Target, a bacterial SiaC family regulatory phosphoprotein domain-containing protein (possibly a single domain of it): MAFYLEKQKTVSTPYILVDEDKKYMKMEGRSFHENVAEFFREINDWLDGYLAPDFGSFTFDCELNYFNSSTAKLLLNMLMKMDKYASAEKKVTVNWITTESNEIIIECGEDFREEVNNLNFNLVINSEIPQH

Starting binder, a nanobody of 119 residues: EVQLVESGGGVVQPGGSLRLSCAASGSIYSIIAMAWYRQAPGKQRELVALIADDGSIESADSVKGRFTISRVNAKDTVYLQMNSLRPEDTALYYCYMLIIRGLRGVDYWGQGTLVTVSS

Backbone model:
């Protein structure tokens, strides 16, 4: 039975979607809850099982506005785990989605991209030009 | 170095009010979020109220309608107005701020201020 997880966002925790049938994970919003490791435990347990065999492909869309240092460490650990197993036959794509004005997330994305070698890390920067 | 200093705790009768304040000291560039947490003896620390830099607010269900979090014009100070206090609100109240240091958000915690609600 394929894994499926969906958590609704709060002010301090992100929206989470994991859909194994679609080989897809999404995070959106903010992550600065006190016990961030506990919040992400189920996702990390799934990843450990999913990435070890020949999973084919996997896409992670990460659209976080802000996160604390604990989340940053967890995200980097997740990316390095994905990177360890990524290859031509096990294609991993990470879309780091943010806006022009979010210098913190842009810089963090650039730093994370330098730490990975095998996965396809895309920095996706959207415009925030207001309509009048 | 950034330090958070809470004040405003004390002893109050049920139905009373207190106002907690927390100020960050040091060189502050930008504060992403400010919050109050509390921990009663023998219990886990829980979120009481949080205000993000876009004005979004999150509060525990147990305090909605009674407690109001606020900040002054993106300053380094956060307040918690506590009305209609109950004995179960007795706890050590901690200030929390997520502050930008360089290009990273860093968590800061105060040492706590005690609120005791007793008849």
């Amino acid at each position: 039975m394929a894994f499926y997880l969906e958590k609704q966002k709060t002010v301090s925790t992100p929206y989470i979607l994991v859909d194994e049938d679609k080989k897809y994970m999404k995070m959106e919003g903010r992550s600065f809850h006190e016990n961030v490791a506990e919040f992400f435990r189920e996702i990390n347990d799934w990843l450990d099982g999913y990435l070890a065999p020949d999973f084919g492909s996997f896409t992670f869309d990460c659209e976080l506005n802000y996160f604390n240092s604990s989340t940053a460490k967890l995200l980097l650990n997740m990316l390095m785990k994905m990177d360890k197993y990524a290859s031509a036959e096990k294609k991993v794509t990470v879309n780091w989605i943010t806006t022009e004005s979010n210098e913190i997330i842009i810089e963090c994305g650039e730093d994370f991209r330098e730490e990975v070698n095998n996965l396809n890390f895309n920095l996706v920067i959207n415009s925030e030009i207001p309509q009048h | 170095e950034v330090q958070l200093v809470e004040s405003g705790g004390g002893v109050v009768q049920p139905g009373g009010s207190l106002r907690l304040s927390c100020a960050a000291s040091g060189s502050i560039y930008s504060i992403i979020a400010m919050a109050w947490y509390r921990q009663a003896p023998g219990k886990q620390r829980e979120l009481v109220a949080l205000i993000a830099d876009d004005g979004s607010i999150e509060s525990a269900d147990s305090v909605k309608g009674r407690f109001t979090i606020s900040r002054v014009n993106a300053k380094d100070t956060v307040y918690l107005q506590m009305n209609s206090l109950r004995p179960e609100d007795t706890a050590l109240y901690y200030c929390y701020m997520l502050i930008i240091r360089g290009l990273r958000g860093v968590d800061y915690w105060g040492q706590g201020t005690l609120v005791t609600v007793s008849s």

The site on the target was formed mostly by loops, which contributed Thr10, Val11, Ser12, Arg30, Phe32, His33, Glu34, Tyr66, Phe67 and Asn68, while helices supplied Ser69, Ile104, Glu107 and Asp111. Residues are numbered sequentially along each chain, without an antibody numbering scheme, and all replacements were in the binder. Every structure and every gain, loss or neutral effect described here was computed, not measured. The starting nanobody could not be placed reliably on the target.

The first candidate, p.Tyr96Lys/p.Ile100Val, was predicted to impair binding relative to the start. It exchanged an aromatic ring for a positive charge and shortened an aliphatic side chain, both in CDR3. Neither design had a trustworthy pose, so no contact could explain the difference.

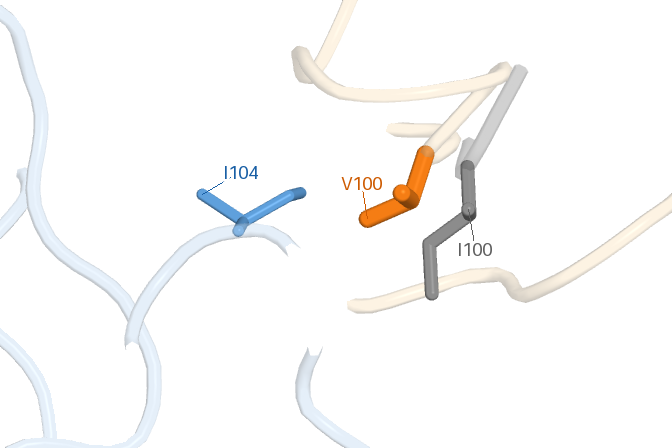
The binder's p.Ile100Val near target Ile104, with the old binder laid onto the new pose, the old side chain in gray, the new one in orange and target residues in blue. In every panel, a dashed line is a polar contact in that particular model; a bond that most other predictions lack is treated as absent in the text.

The pair p.Ile32Phe/p.Asp107Ala was predicted to be damaging. It put an aromatic ring into CDR1 and removed a carboxylate from CDR3. The placement remained uncertain, and the effects of the two replacements could not be separated.

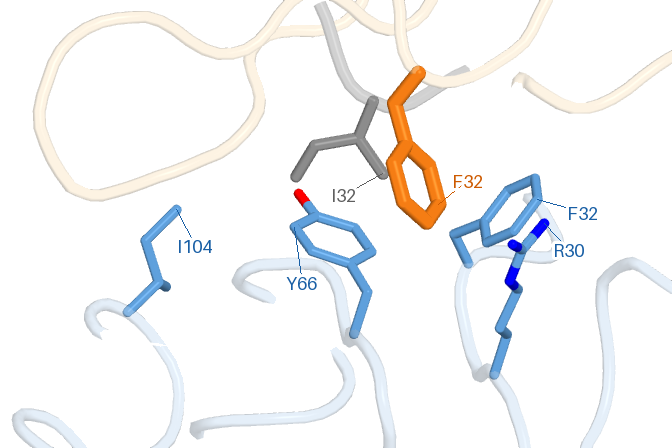
The binder's p.Ile32Phe with target Arg30, Phe32, Tyr66 and Ile104.

In CDR2, p.Leu50Lys was also predicted to impair binding. A flexible, charged side chain took the place of a hydrophobic one, which may have removed a useful packing surface, although there was no dependable pose in which to check this.

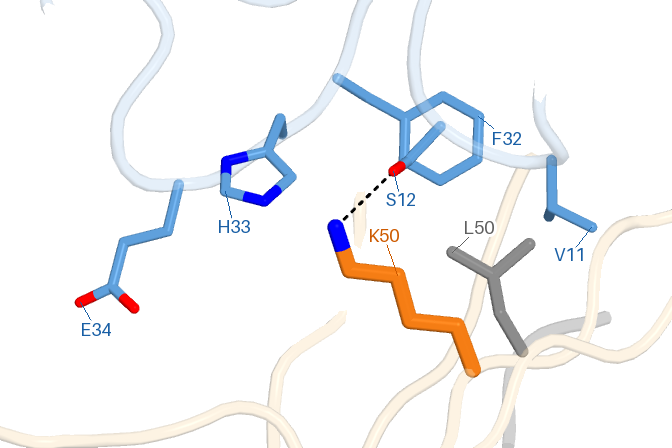
The binder's p.Leu50Lys with target Val11, Ser12, Phe32, His33 and Glu34.

The combination p.Ile32Phe/p.Asp107Leu was predicted to be damaging, again without a convincing placement. Phenylalanine at binder position 32 had now fared poorly alongside both a small and a larger nonpolar residue at 107. Both candidates had also lost the aspartate, however, so either change could have been responsible.

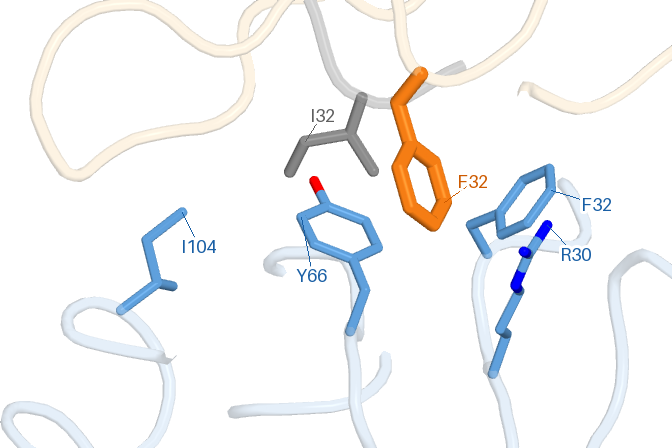
The binder's p.Ile32Phe, from the candidate with Leu107, shown with target Arg30, Phe32, Tyr66 and Ile104.

The CDR3 replacement p.Gly105Leu was predicted to improve binding greatly. The nanobody now had a defined pose, in which its Leu105 lay against target Tyr66 and Ile104. Glycine has no side chain to offer such a surface, whereas leucine can span an aromatic ring and an aliphatic neighbour, and this probably gave the loop a hydrophobic anchor. The candidate became the best design so far.

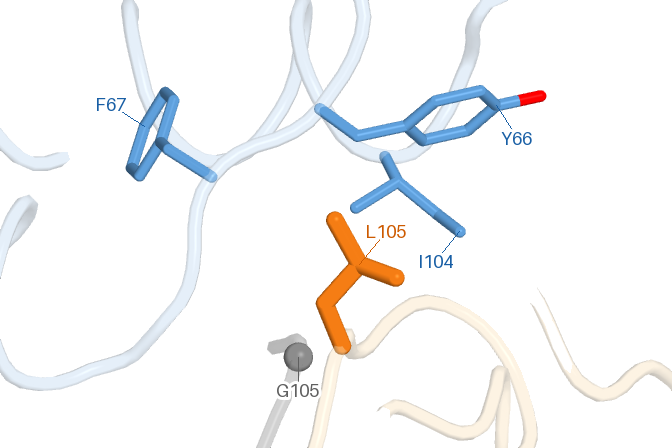
The binder's p.Gly105Leu with target Tyr66, Phe67 and Ile104.

On that background, p.Ile32Leu/p.Arg104Tyr was predicted to be advantageous and was carried forward. In CDR1, leucine rested on target Tyr66 as isoleucine had. In CDR3, the arginine had only grazed target Ile104, and the tyrosine made no lasting contact. The clearer changes lay elsewhere: the binder's framework Arg45 gained a salt bridge to target Glu34, and its Leu50 and Ala52 met target Ser12 and Arg30, respectively. In exchange, binder Leu47 left target His33, and binder Ser56 and Glu58 lost hydrogen bonds to target Arg30 and the Ser12 backbone. The benefit may have come from this resettling, but neither replacement could be credited alone.

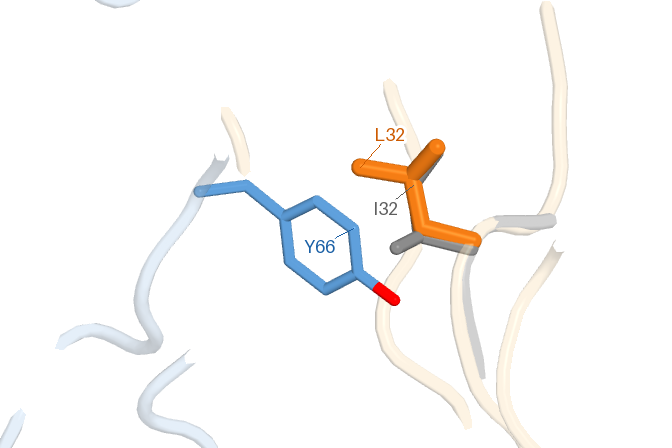
The binder's p.Ile32Leu beside target Tyr66.

Next, p.Asp54Gly/p.Leu103Ala was predicted to impair binding severely compared with the best design so far. Asp54 in CDR2 had formed a salt bridge with target Arg30, and glycine made no steady contact in its place. In CDR3, Leu103 had brushed target Glu103 and Ile104, and alanine similarly brushed Ile104 and Glu107. Binder Leu98 picked up target Phe32. The lost charge pair seemed the likelier cause, though it was not tested separately.

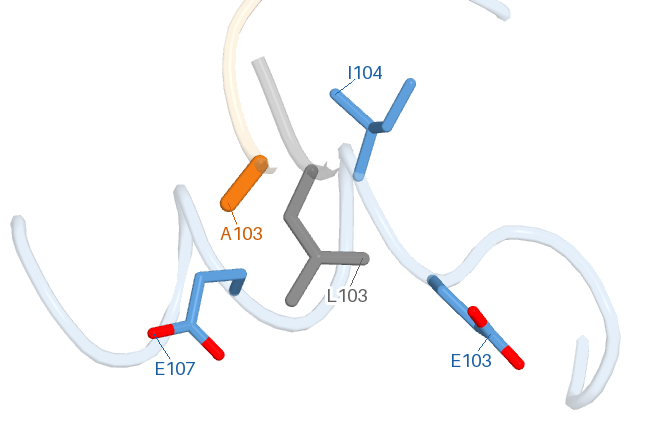
The binder's p.Leu103Ala with target Glu103, Ile104 and Glu107.

The CDR2 replacement p.Ser56Asp was predicted to be tolerated, leaving binding about the same. Aspartate kept the serine's packing against target Val11 and added a salt bridge to target Arg30. That arginine already had an acidic partner in the binder, and another may have barely repaid the cost of stripping water from a carboxylate. The best design so far kept Ser56.

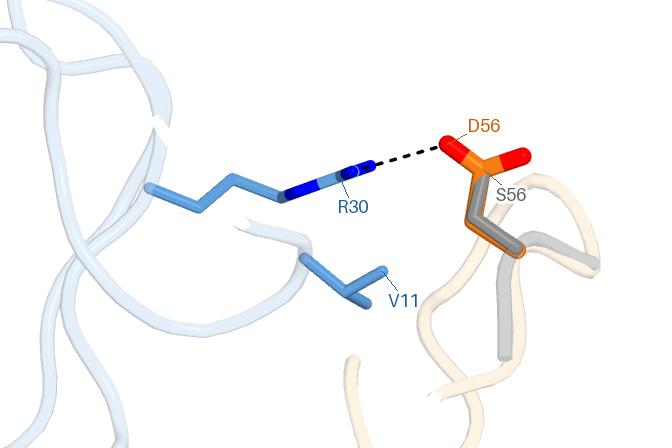
The binder's p.Ser56Asp with target Val11 and Arg30.

Also in CDR2, p.Ala52Leu was predicted to be highly damaging. Alanine had sat against target Arg30 and Phe32, while leucine touched Val11 and Phe32. Binder Tyr37 lost its hydrogen bond to the backbone of target Glu34, binder Asp53 and Leu98 both came off target Tyr66, and Leu98 moved onto target Phe32. Such scattered losses suggested that the space suited a methyl group and that a larger side chain pushed the interface out of register.

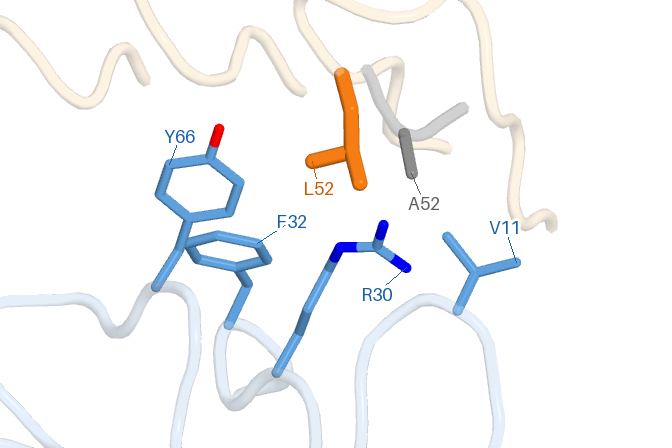
The binder's p.Ala52Leu with target Val11, Arg30, Phe32 and Tyr66.

The isomeric exchange p.Leu50Ile was predicted to impair binding sharply. Leucine had reached target Val11, Ser12 and Phe32, but isoleucine missed Ser12. Binder Ala52 lost target Phe32, binder Ser56 lost target Val11, and binder Asp107 lost its hydrogen bond to the backbone of target Ser69. New packing of binder Tyr96 and Leu98 on target Phe32 did not compensate. Isoleucine branches closer to the backbone, so together with the earlier lysine result this implied that the position needed leucine's shape as well as its hydrophobicity.

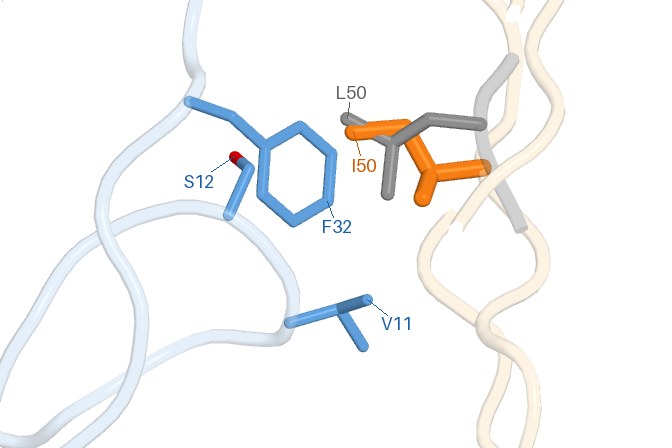
The binder's p.Leu50Ile with target Val11, Ser12 and Phe32.

In CDR3, p.Ile99Gly/p.Ile100Pro was predicted to improve binding, giving a new best design so far. The contacts did not explain why. Position 99 had no steady partner before or after, proline only skimmed target Ile104 where isoleucine had packed against it, and binder Trp109 lost its contact with target Glu34. Glycine permits unusual backbone angles and proline restricts them, so the pair may have favored a turn that suited the bound loop.

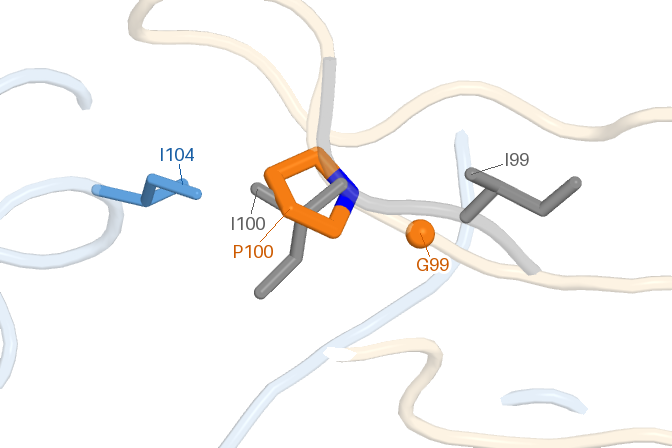
The binder's p.Ile99Gly and p.Ile100Pro near target Ile104.

Back in CDR1, p.Leu32Trp was predicted to be damaging. Tryptophan preserved both the backbone hydrogen bond and the packing with target Tyr66, and extended to target Ile104. Binder Leu105, however, lost both of those target residues and shifted to target Phe67, while binder Leu98 and Leu103 gained target Phe32 and Ile104, respectively. The indole apparently competed for the surface that Leu105 had occupied. Bulk might also have hurt the earlier phenylalanine candidates, although their poses were too uncertain to tell.

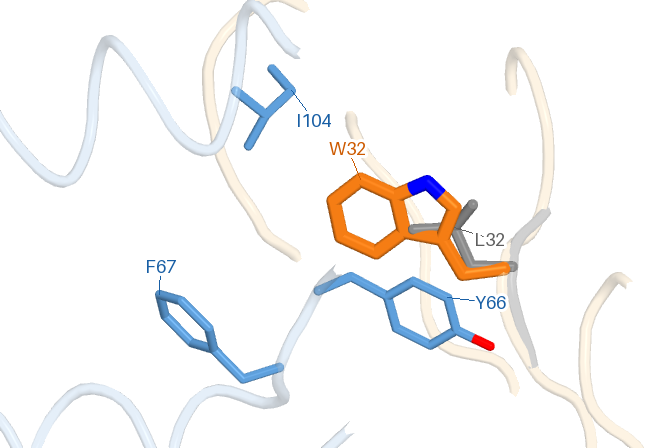
The binder's p.Leu32Trp with target Tyr66, Phe67 and Ile104.

The CDR3 pair p.Tyr96Arg/p.Pro100Tyr was predicted to impair binding drastically, and the complex no longer had a reliable pose. Tyr96 had only lightly touched target Phe32 and Asn68, and Pro100 target Ile104, so their direct contacts hardly accounted for the loss. Both may instead have supported the shape of the loop. A positive charge at 96 had now appeared in two poorer candidates, each time with a change at 100 as well.

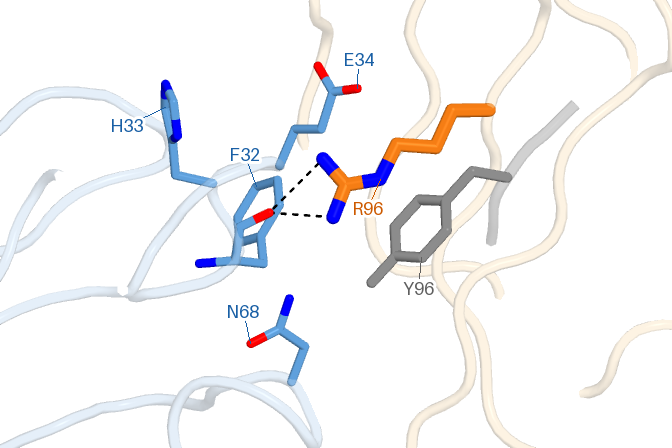
The binder's p.Tyr96Arg with target Phe32, His33, Glu34 and Asn68.

In CDR2, p.Asp54Asn/p.Ile57Asn was predicted to be strongly damaging. Neither asparagine held a target contact, whereas Asp54 had paired with target Arg30 and Ile57 had grazed target Val11. Neighbouring binder Asp53 also lost its salt bridge to Arg30 and its packing on target Tyr66, and binder Ala52 left target Phe32. New contacts from binder Arg45, Glu58 and Tyr96 did not make up for this. Asparagine is close to aspartate in size but uncharged, so this result and the glycine one both pointed to a need for charge at 54, though each involved a second replacement.

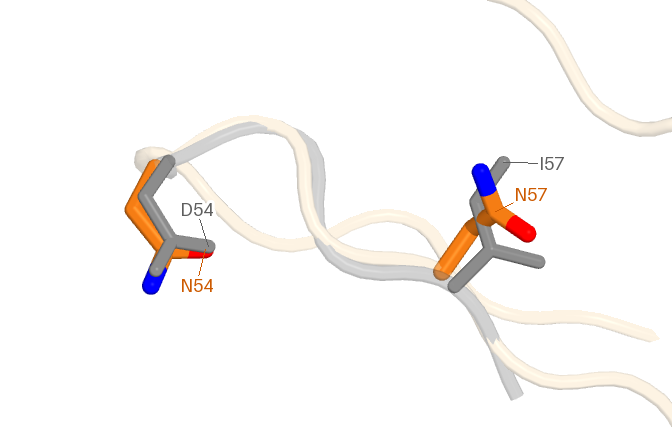
The binder's p.Asp54Asn and p.Ile57Asn, with the old binder laid onto the new pose and no target residue close enough to be drawn.

The candidate p.Leu32Lys/p.Glu58Ser was predicted to impair binding by a wide margin. Locally, little changed: lysine in CDR1 kept the backbone hydrogen bond and packing with target Tyr66, and serine in CDR2 still touched target Val11. But binder Leu50 lost target Ser12, and binder Ala52 lost target Arg30 and Phe32, while binder Arg45, Leu98 and Tyr104 gained packing on target Glu34, Phe32 and Ala72, respectively. Either a charge beside the hydrophobic patch or the shorter side chain at 58 could have unseated CDR2.

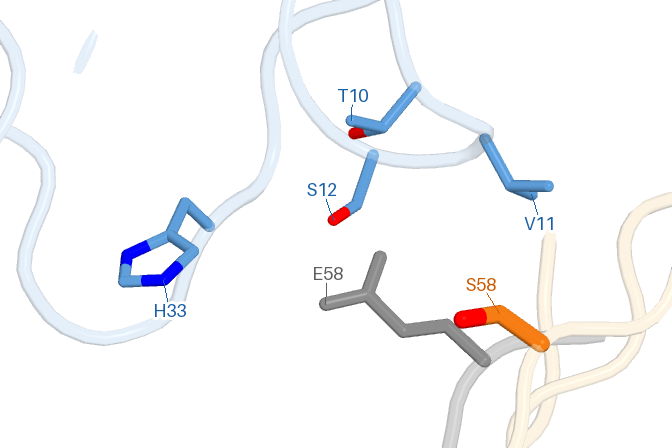
The binder's p.Glu58Ser with target Thr10, Val11, Ser12 and His33.

The best design overall carried p.Ile32Leu/p.Ile99Gly/p.Ile100Pro/p.Arg104Tyr/p.Gly105Leu. It had a confidently modelled interface and was predicted to bind far better than the start.

Its sequence: EVQLVESGGGVVQPGGSLRLSCAASGSIYSILAMAWYRQAPGKQRELVALIADDGSIESADSVKGRFTISRVNAKDTVYLQMNSLRPEDTALYYCYMLGPRGLYLVDYWGQGTLVTVSS

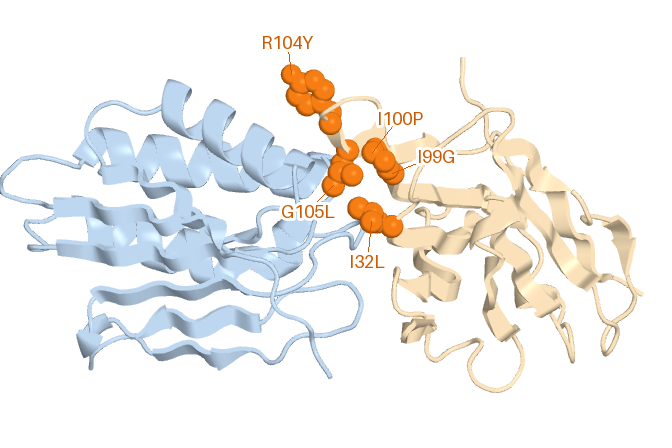
The whole final complex, with the target in pale blue, the binder in pale orange and the side chains that differ from the start as orange spheres.

For this target, the predictions favored two hydrophobic patches supported by charge pairs. Target Tyr66 was covered by binder Leu32, Leu98 and Leu105, with Leu105 also reaching target Ile104, and that leucine was the only replacement predicted to help on its own. The patch around target Val11 and Phe32 favored leucine at binder position 50 and a small alanine at 52, flanked by Ala33, Ser56 and Glu58. Among the polar contacts, binder Asp53 and Asp54 paired with target Arg30, binder Arg45 paired with target Glu34, and binder Asp107 hydrogen-bonded to target Ser69. Glycine and proline at binder positions 99 and 100 were favored together, perhaps for loop shape.

The predictions argued against tryptophan at binder position 32, added bulk at 52, and isoleucine or lysine at 50. Less certainly, because these came only in pairs, they disfavored phenylalanine or lysine at 32, a positive charge at 96 and removal of the acid at 54 or 107. An extra salt bridge to target Arg30 brought no predicted gain, and new contacts did not help when they displaced the existing packing.